Client: What stands out on this target is a phenylalanine on a helix, a greasy aromatic side chain within a binder's reach, with a second phenylalanine right beside it. The target is a transcriptional regulator from Sutterella, possibly just one domain of it, and the binder is a nanobody.
Target sequence: MERATFKAVCEFFGSQKKTASALGVTPGAVNHVARGRKKLPLWWCLSIERLTGGAFSREALRPDVPWSAFDRQSVHEKPSWRPDARR
Starting nanobody sequence: QVQLVESGGGLVQTGGSLRLSCAASGRTSSIAHMGWFRQAPGKEREFVSSITRKSGRTFYANSVKGRFTISRDNAKNTVYLQMNSLKAEDTAVYYCAALVFVEDPNGRLVPYRYWGQGTQVTVSS

In silico complex, binder last:
Amino acid sequence: MERATFKAVCEFFGSQKKTASALGVTPGAVNHVARGRKKLPLWWCLSIERLTGGAFSREALRPDVPWSAFDRQSVHEKPSWRPDARR
Amino acid sequence: QVQLVESGGGLVQTGGSLRLSCAASGRTSSIAHMGWFRQAPGKEREFVSSITRKSGRTFYANSVKGRFTISRDNAKNTVYLQMNSLKAEDTAVYYCAALVFVEDPNGRLVPYRYWGQGTQVTVSS
Repeated sequence: MERATFKAVCEFFGSQKKTASALGVTPGAVNHVARGRKKLPLWWCLSIERLTGGAFSREALRPDVPWSAFDRQSVHEKPSWRPDARR
Repeated sequence: QVQLVESGGGLVQTGGSLRLSCAASGRTSSIAHMGWFRQAPGKEREFVSSITRKSGRTFYANSVKGRFTISRDNAKNTVYLQMNSLKAEDTAVYYCAALVFVEDPNGRLVPYRYWGQGTQVTVSS
């Protein structure tokens, strides 16, 4: 269900640690969702959709949510910084 | 940095096939996975497919599952997209993308995508 989809998100980013870093949350929070101990938060769905470029839509992540009834004010900020061309 | 060069686009009839290639150069060891996005005129760029560098795990948009196959050649830092059973709605500019994790000023790893210049795929009926 959404837990199996969230595990696929973690594989997409490479690990639970990288997923946590991408979302700006703790690895423990990611682990709780991946193990099904907590539901996938709605604002994570919006961030995952944006960060993956649509590989995982909010509808695919939480199909139980009536997304058409939500407005865009639920979208959390994207990273305010871009990498240097030189690493 | 990472530079990406696509090739293999063109004109094809519905039901036909094309194979896209994308070669990466530069700091390719930092790439977490490579893949493809596409953008049709007047539409937002959308995810098509990707493959992870380490495990070779593949991901596909629902609209292309069963018709498109992504693969890679690790020695050449190249990914391929085999596109079969093409439809008019597959017409788009196809962009190669490479996902890397980079440190922000606070030391946090964040995802960043490098993009190729794009290659046109046109499917005529």
What holds the two together at the outset?

Consultant: Numbering runs straight along each chain, so the nanobody's numbers follow no antibody scheme. The two phenylalanines are the target's F12 and F13. In the starting model, the binder's H33 (CDR1) and F59 (CDR2) lie against F12, and F59 also reaches F56. In CDR3, F101 covers F13 and K18, P111 sits on A22, and the side chain of R113 hydrogen-bonds to the backbone of L51. R57 (CDR2) pairs its charge with E11, while framework residues F37 and F47 cover G53 and A55. Farther out, V102, D104 and P105 lean on W81, and V102 and Y112 touch P83.

Structures and outcomes here are computed, not measured: each change in binding reflects how a structure prediction model scores that variant's interface. Whether any design really binds is unknown. Each variant is built on the running best and replaces it only if predicted to be better.

Client: Start with F101, the CDR3 aromatic over F13 and K18. What does F101Q do?

Consultant: F101Q is expected to reduce affinity, so the starting design stays the running best. F101 lays a ring against F13 and the K18 side chain. The model can't place Q101 reliably, so its new contacts are unknown. A likely reason is that a polar amide replaces greasy aromatic surface beside F13.

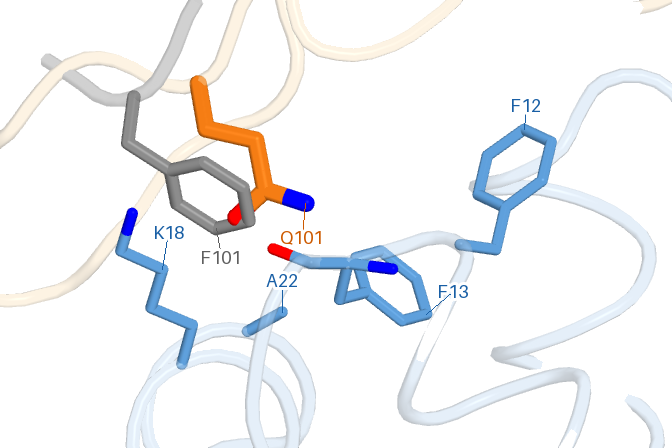
F101Q on the binder, with the old side chain in gray, the new one in orange and target residues F12, F13, K18 and A22 in blue. Dashes in these pictures mark polar contacts in a single prediction; the text counts only contacts that most of the models share.

Client: Suppose the position stays greasy but loses its ring: F101L, together with L99V, also in CDR3?

Consultant: The pair is computed to be strongly unfavorable and isn't carried forward. L99 only grazes F12 beforehand, while F101 has the fuller contact with F13 and K18. Neither new side chain is placed dependably. Both are smaller than what they replace, which may leave the phenylalanines less covered, but the two changes can't be separated.

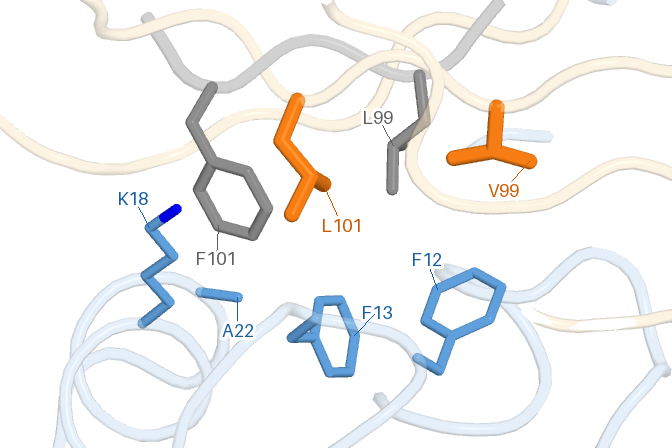
F101L and L99V on the binder, near target residues F12, F13, K18 and A22.

Client: In CDR2, F59 touches F12 and F56. What about F59K with P105M, the latter in CDR3 near W81?

Consultant: This variant is expected to reduce affinity, and the running best is unchanged. F59 offers a ring to two target phenylalanines, and P105 rests on W81. The variant's contacts are too uncertain to read. Lysine's charge probably suits the greasy F12 and F56 poorly, though P105M may share the blame.

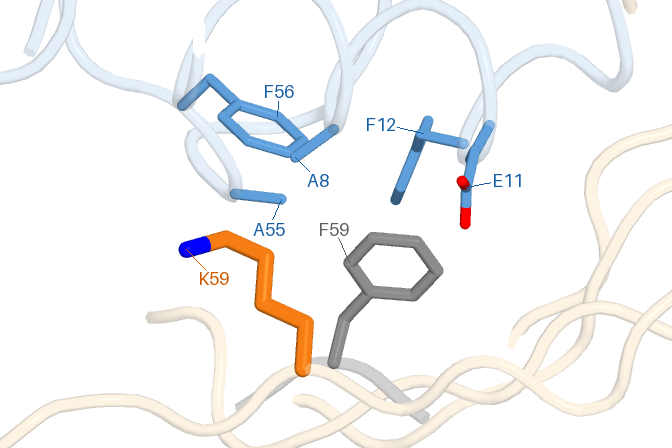
F59K on the binder, near target residues A8, E11, F12, A55 and F56.

Client: H33 in CDR1 also lies on F12. How does H33L fare, combined with R108Q in CDR3?

Consultant: Unfavorably, by the computation, so neither change is kept. H33 packs on F12, whereas R108 has no steady contact with the target. The model settles on no clear position for L33 or Q108. Leucine is greasy enough for F12 but gives up histidine's polarity, which may matter here; the pairing leaves that open.

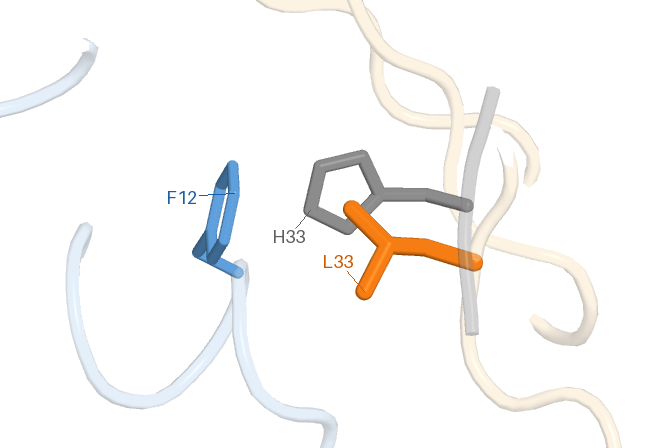
H33L on the binder, near target residue F12.

Client: Back to F59, with a greasy but flexible replacement: F59M, plus P111L in CDR3, where P111 sits on A22?

Consultant: Affinity is expected to fall, and the running best stands. Before the changes, F59 covers F12 and F56 while P111 covers A22. Afterwards, neither position can be read with confidence. Methionine keeps the greasiness but not the ring, a plausible loss beside two phenylalanines, although P111L could contribute as well.

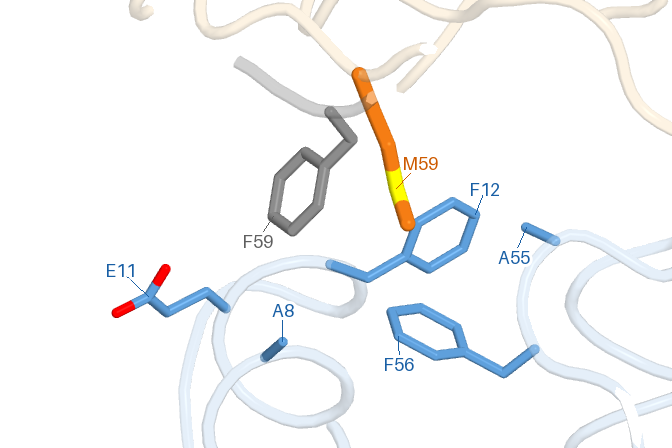
F59M on the binder, near target residues A8, E11, F12, A55 and F56.

Client: Now a single change, L99K, at the CDR3 residue that grazes F12?

Consultant: L99K is computed to be strongly unfavorable, and L99 stays. The leucine makes only slight contact with F12, so lost contact alone hardly explains so large a drop. The new lysine has no trustworthy placement. The likelier problem is a positive charge brought close to a greasy patch.

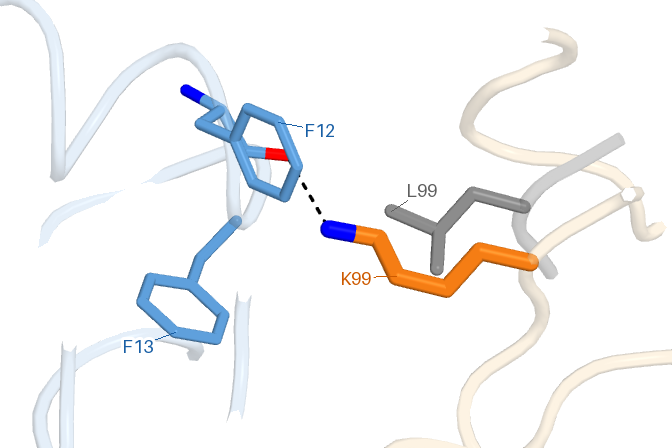
L99K on the binder, near target residues F12 and F13.

Client: What if F101 keeps its ring and gains a hydroxyl, as F101Y?

Consultant: F101Y is expected to leave affinity about the same, so it isn't adopted. Y101 still packs on F13 but no longer on K18. The retained ring probably preserves the part of the contact that counts most.

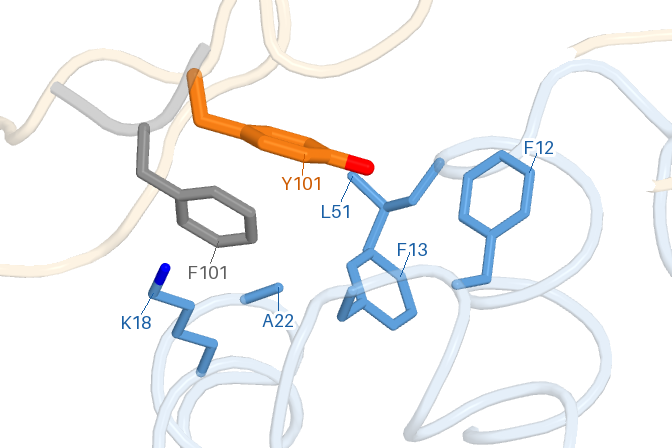
F101Y on the binder, near target residues F12, F13, K18, A22 and L51.

Client: And F101L with P111K, which puts a charge over A22?

Consultant: Together they are computed to be strongly unfavorable, and the running best remains the starting design. F101 loses its ring over F13 and K18, and P111 gives up a compact contact with A22. The model is unsure where L101 and K111 go. A long charged chain seems a poor match for a small greasy alanine, but neither change is tested alone here.

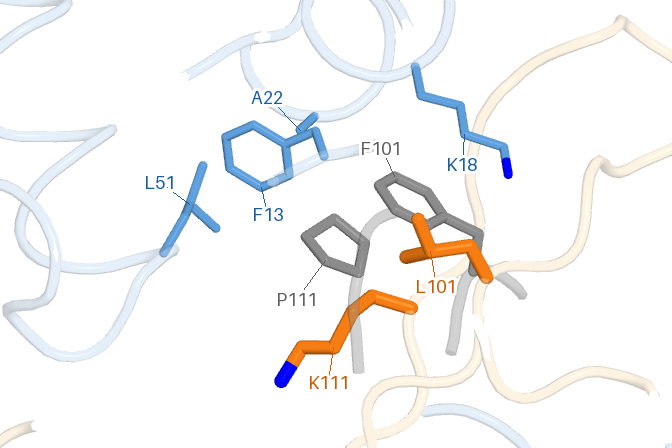
P111K and F101L on the binder, laid onto the earlier design's pose, near target residues F13, K18, A22 and L51.

Client: Two residues without steady target contact next: S30G in CDR1 and R108Y in CDR3?

Consultant: The variant is expected to reduce affinity and is set aside. Since neither S30 nor R108 holds the target steadily beforehand, and neither replacement is placed reliably, the contacts don't explain this result.

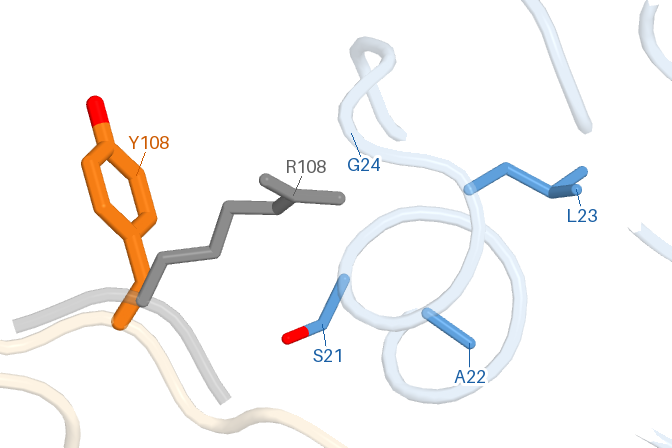
R108Y on the binder, near target residues S21, A22, L23 and G24.

Client: Take F101Y again, now with Y112R, where Y112 touches P83 from CDR3?

Consultant: That combination is computed to be unfavorable, and the running best holds. F101Y alone is predicted to be neutral on this same design, so suspicion falls on Y112R or on the two acting together. Y112 has an aromatic ring against P83; arginine swaps it for a charged chain, probably a weaker partner for proline. Neither new position is modelled clearly.

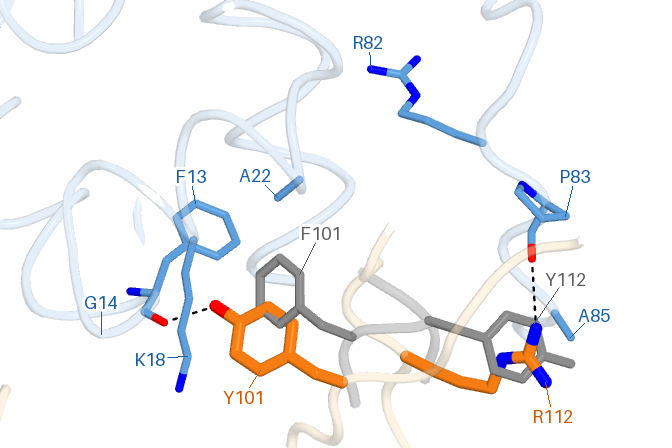
F101Y and Y112R on the binder, near target residues F13, G14, K18, A22, R82, P83 and A85.

Client: In CDR2, how about F59Q with T52A, where T52 just grazes E11?

Consultant: Affinity is expected to drop, so both original residues stay. F59 has substantial contact with F12 and F56, T52 very little with E11. The new contacts can't be trusted. A polar amide is probably a poor stand-in for a ring among phenylalanines, though T52A also removes a hydroxyl near E11.

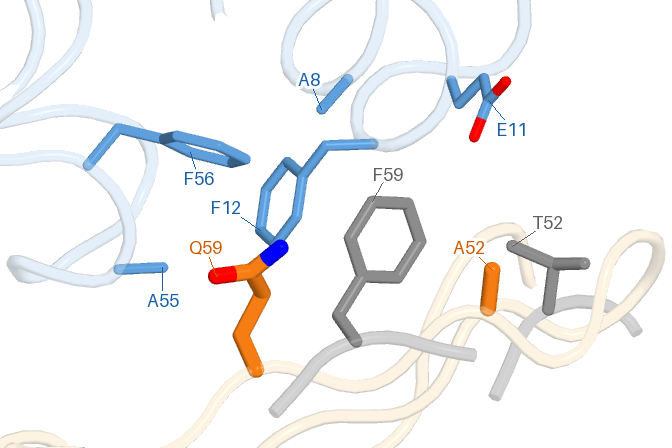
F59Q and T52A on the binder, near target residues A8, E11, F12, A55 and F56.

Client: R57 pairs its charge with E11. What happens with R57S, alongside P111M over A22?

Consultant: This variant is computed to be favorable and becomes the running best. S57 replaces the salt bridge with a hydrogen bond to E11 and still packs there. M111 leaves A22 for F13 and L51. The binder also shifts: L99 now packs on F12, L109 packs on S21, and the backbone of G107 hydrogen-bonds to S21, while F101 loses K18. The new contacts may outweigh the lost charge pair, but the gain can't be assigned to either change.

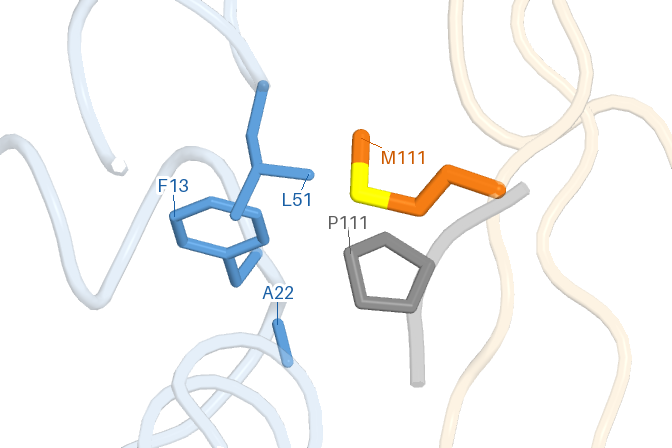
P111M on the binder, near target residues F13, A22 and L51.

Client: On that design, try L109I and M111F, both in CDR3?

Consultant: The pair is expected to reduce affinity, so L109 and M111 remain. L109 packs on K18, S21 and A22 and hydrogen-bonds to S21 through its backbone; I109 keeps only that bond. F111 holds F13 but trades L51 for A22, and the binder shifts again. The lost packing around 109 is a reasonable suspect, not a proven one.

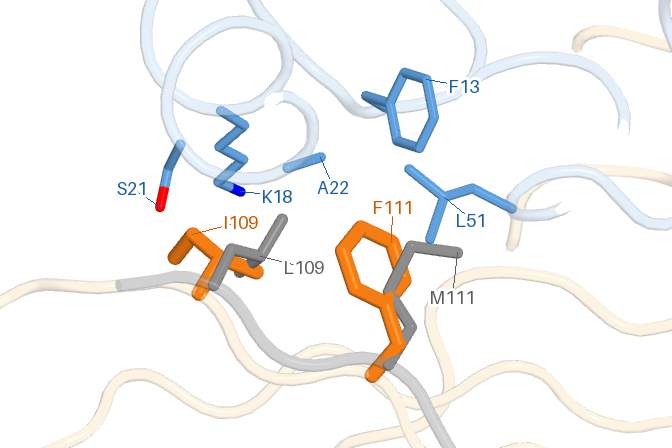
L109I and M111F on the binder, near target residues F13, K18, S21, A22 and L51.

Client: H33 now hydrogen-bonds to the backbone of F12 as well as packing on it. What about H33N with T52S?

Consultant: Together they are computed to be favorable and are carried forward. N33 keeps both the hydrogen bond and the packing, and S52 lightly touches E11. With another shift in pose, F47 reaches F12, L99 adds F13 and F101 regains K18. In exchange, G107's bond to S21 goes, along with L109's contact with A22 and M111's with L51. Fuller greasy cover of F12 and F13 may be the benefit, with credit shared between the changes.

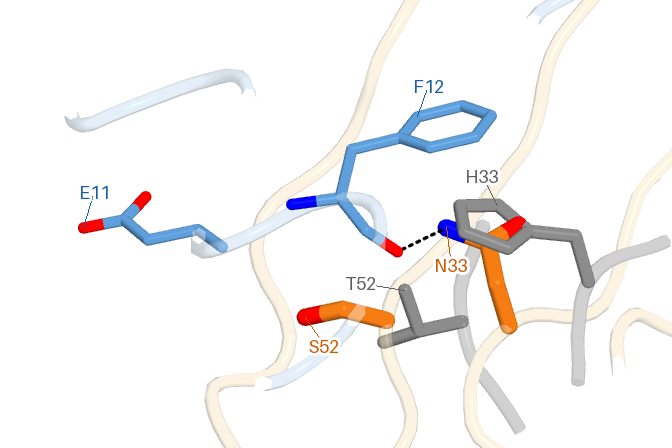
H33N and T52S on the binder, near target residues E11 and F12.

Client: On the new running best, F59M with L99Y?

Consultant: A large loss of affinity is expected, and neither change is adopted. F59 now covers E11, F12 and F56, while L99 packs on F12 and F13. The model offers no firm placement for M59 or Y99. The bulkier tyrosine may crowd the phenylalanines, or the lost ring at 59 may hurt; the variant can't say which.

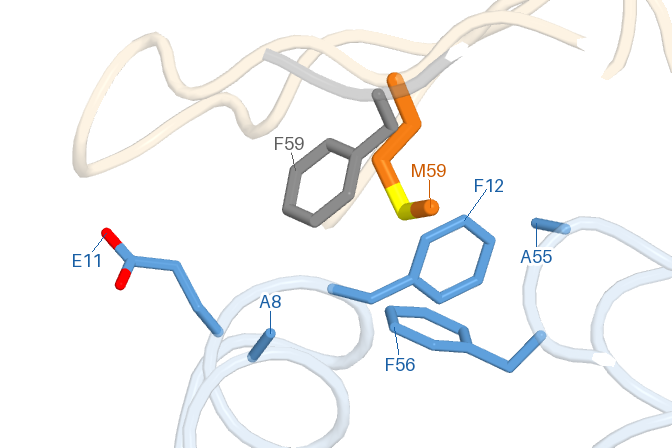
F59M on the binder, near target residues A8, E11, F12, A55 and F56.

Client: What does M111P do, returning that CDR3 position to proline?

Consultant: M111P is computed to be favorable and gives a new running best. M111 touches F13 and A22; P111 touches only A22, but F101 now reaches A22 too. F47 lets go of F12, and L109 of K17 and K18. Proline's smaller size may make room for F101. The result also hints that R57S matters more than P111M in the earlier gain, without proving it.

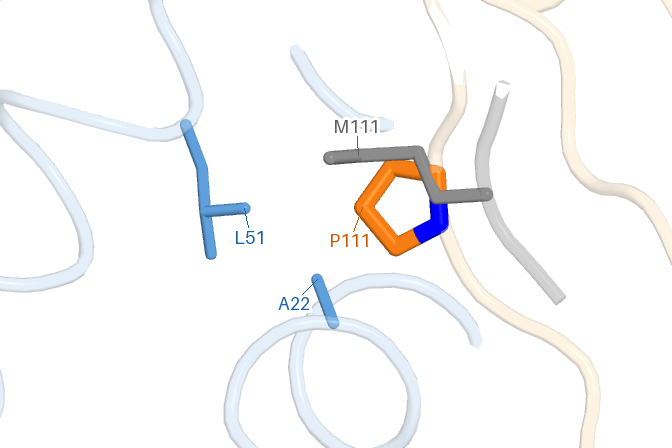
M111P on the binder, with the old binder laid onto the new pose, near target residues A22 and L51.

Client: A larger ring, then: F101W, with R113M at the residue whose side chain bonds to the backbone of L51?

Consultant: The variant is computed to be strongly unfavorable, so F101 and R113 stay. W101 keeps contact with F13, K18 and A22. M113 loses the hydrogen bond to L51 and packs on T52 instead. P111 gains F13 and L51, but S52 loses its hydrogen bond to the backbone of E11. The missing polar bonds are the likelier cause, though F101W isn't cleared.

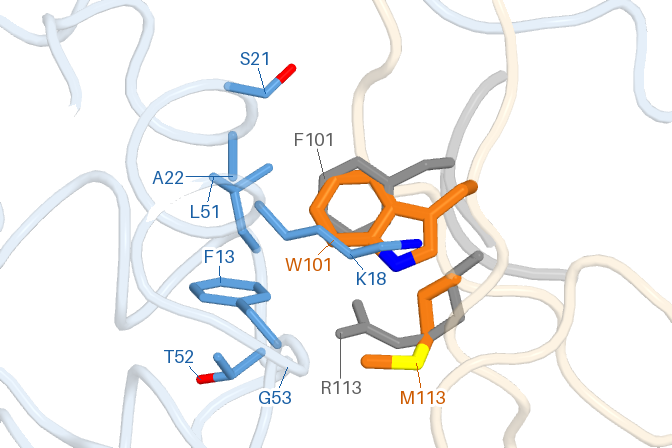
F101W and R113M on the binder, near target residues F13, K18, S21, A22, L51, T52 and G53.

Client: And L109E with P105S, both in CDR3?

Consultant: No real change in affinity is expected, and the running best stays. E109 forms a salt bridge with K18, where L109 merely grazes S21. Residue 105 has no steady contact before or after. The new charge pair may simply be offset by losses elsewhere.

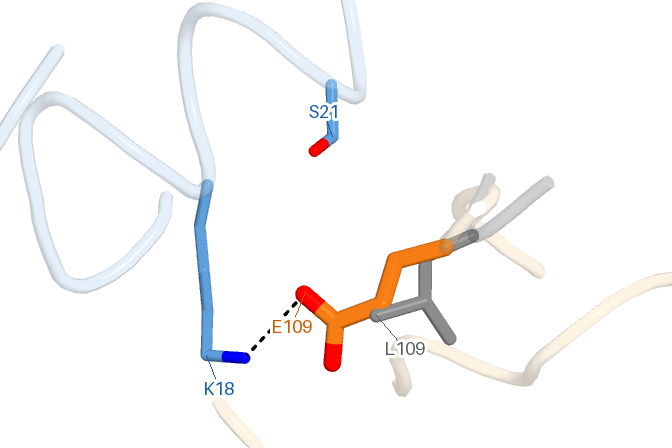
L109E on the binder, near target residues K18 and S21.

Client: Which design comes out on top, then?

Consultant: The one carrying H33N, T52S and R57S, with proline at 111 as in the starting design. It is predicted to bind far better than the start, and its interface is modelled with confidence.
Final nanobody sequence: QVQLVESGGGLVQTGGSLRLSCAASGRTSSIANMGWFRQAPGKEREFVSSISRKSGSTFYANSVKGRFTISRDNAKNTVYLQMNSLKAEDTAVYYCAALVFVEDPNGRLVPYRYWGQGTQVTVSS

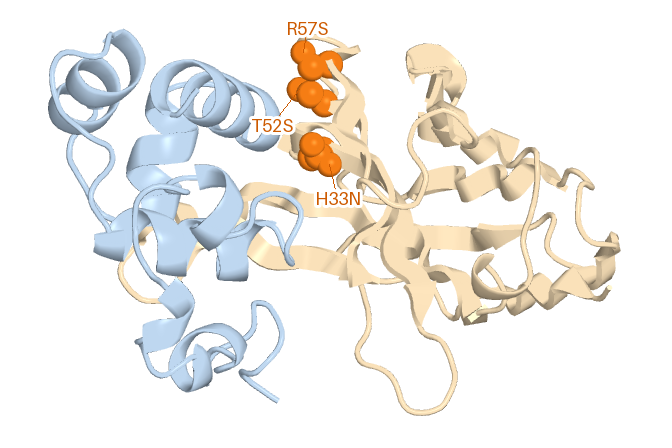
The whole final complex, with the target in pale blue, the binder in pale orange and the side chains that differ from the start as orange spheres.

Client: So what does this target want from a binder?

Consultant: Above all, the predictions favor greasy cover over F12 and F13. At 101 they favor an aromatic ring: tyrosine matches phenylalanine, glutamine is worse, and leucine appears only in variants that do much worse. Tryptophan remains unresolved. Position 59 favors phenylalanine against F12 and F56; lysine, methionine and glutamine all appear in losing variants, though never alone. Position 99 favors leucine, and lysine there is clearly disfavored.

Around that core, small polar side chains do well. N33 bonds to the backbone of F12, S52 to the backbone of E11, and S57 to E11 itself; their gains come in combined variants, so each one's share is uncertain. Keeping R113 for its bond to L51 looks prudent, as does a compact proline at 111 on A22. R108 is also worth keeping, since its side chain bonds to the backbone of S21 in the final model.

Avoid placing charge against the phenylalanines or trading away rings that cover them. An added salt bridge is no guaranteed gain: the one to K18 changes little in the predictions, and the one to E11 proves dispensable.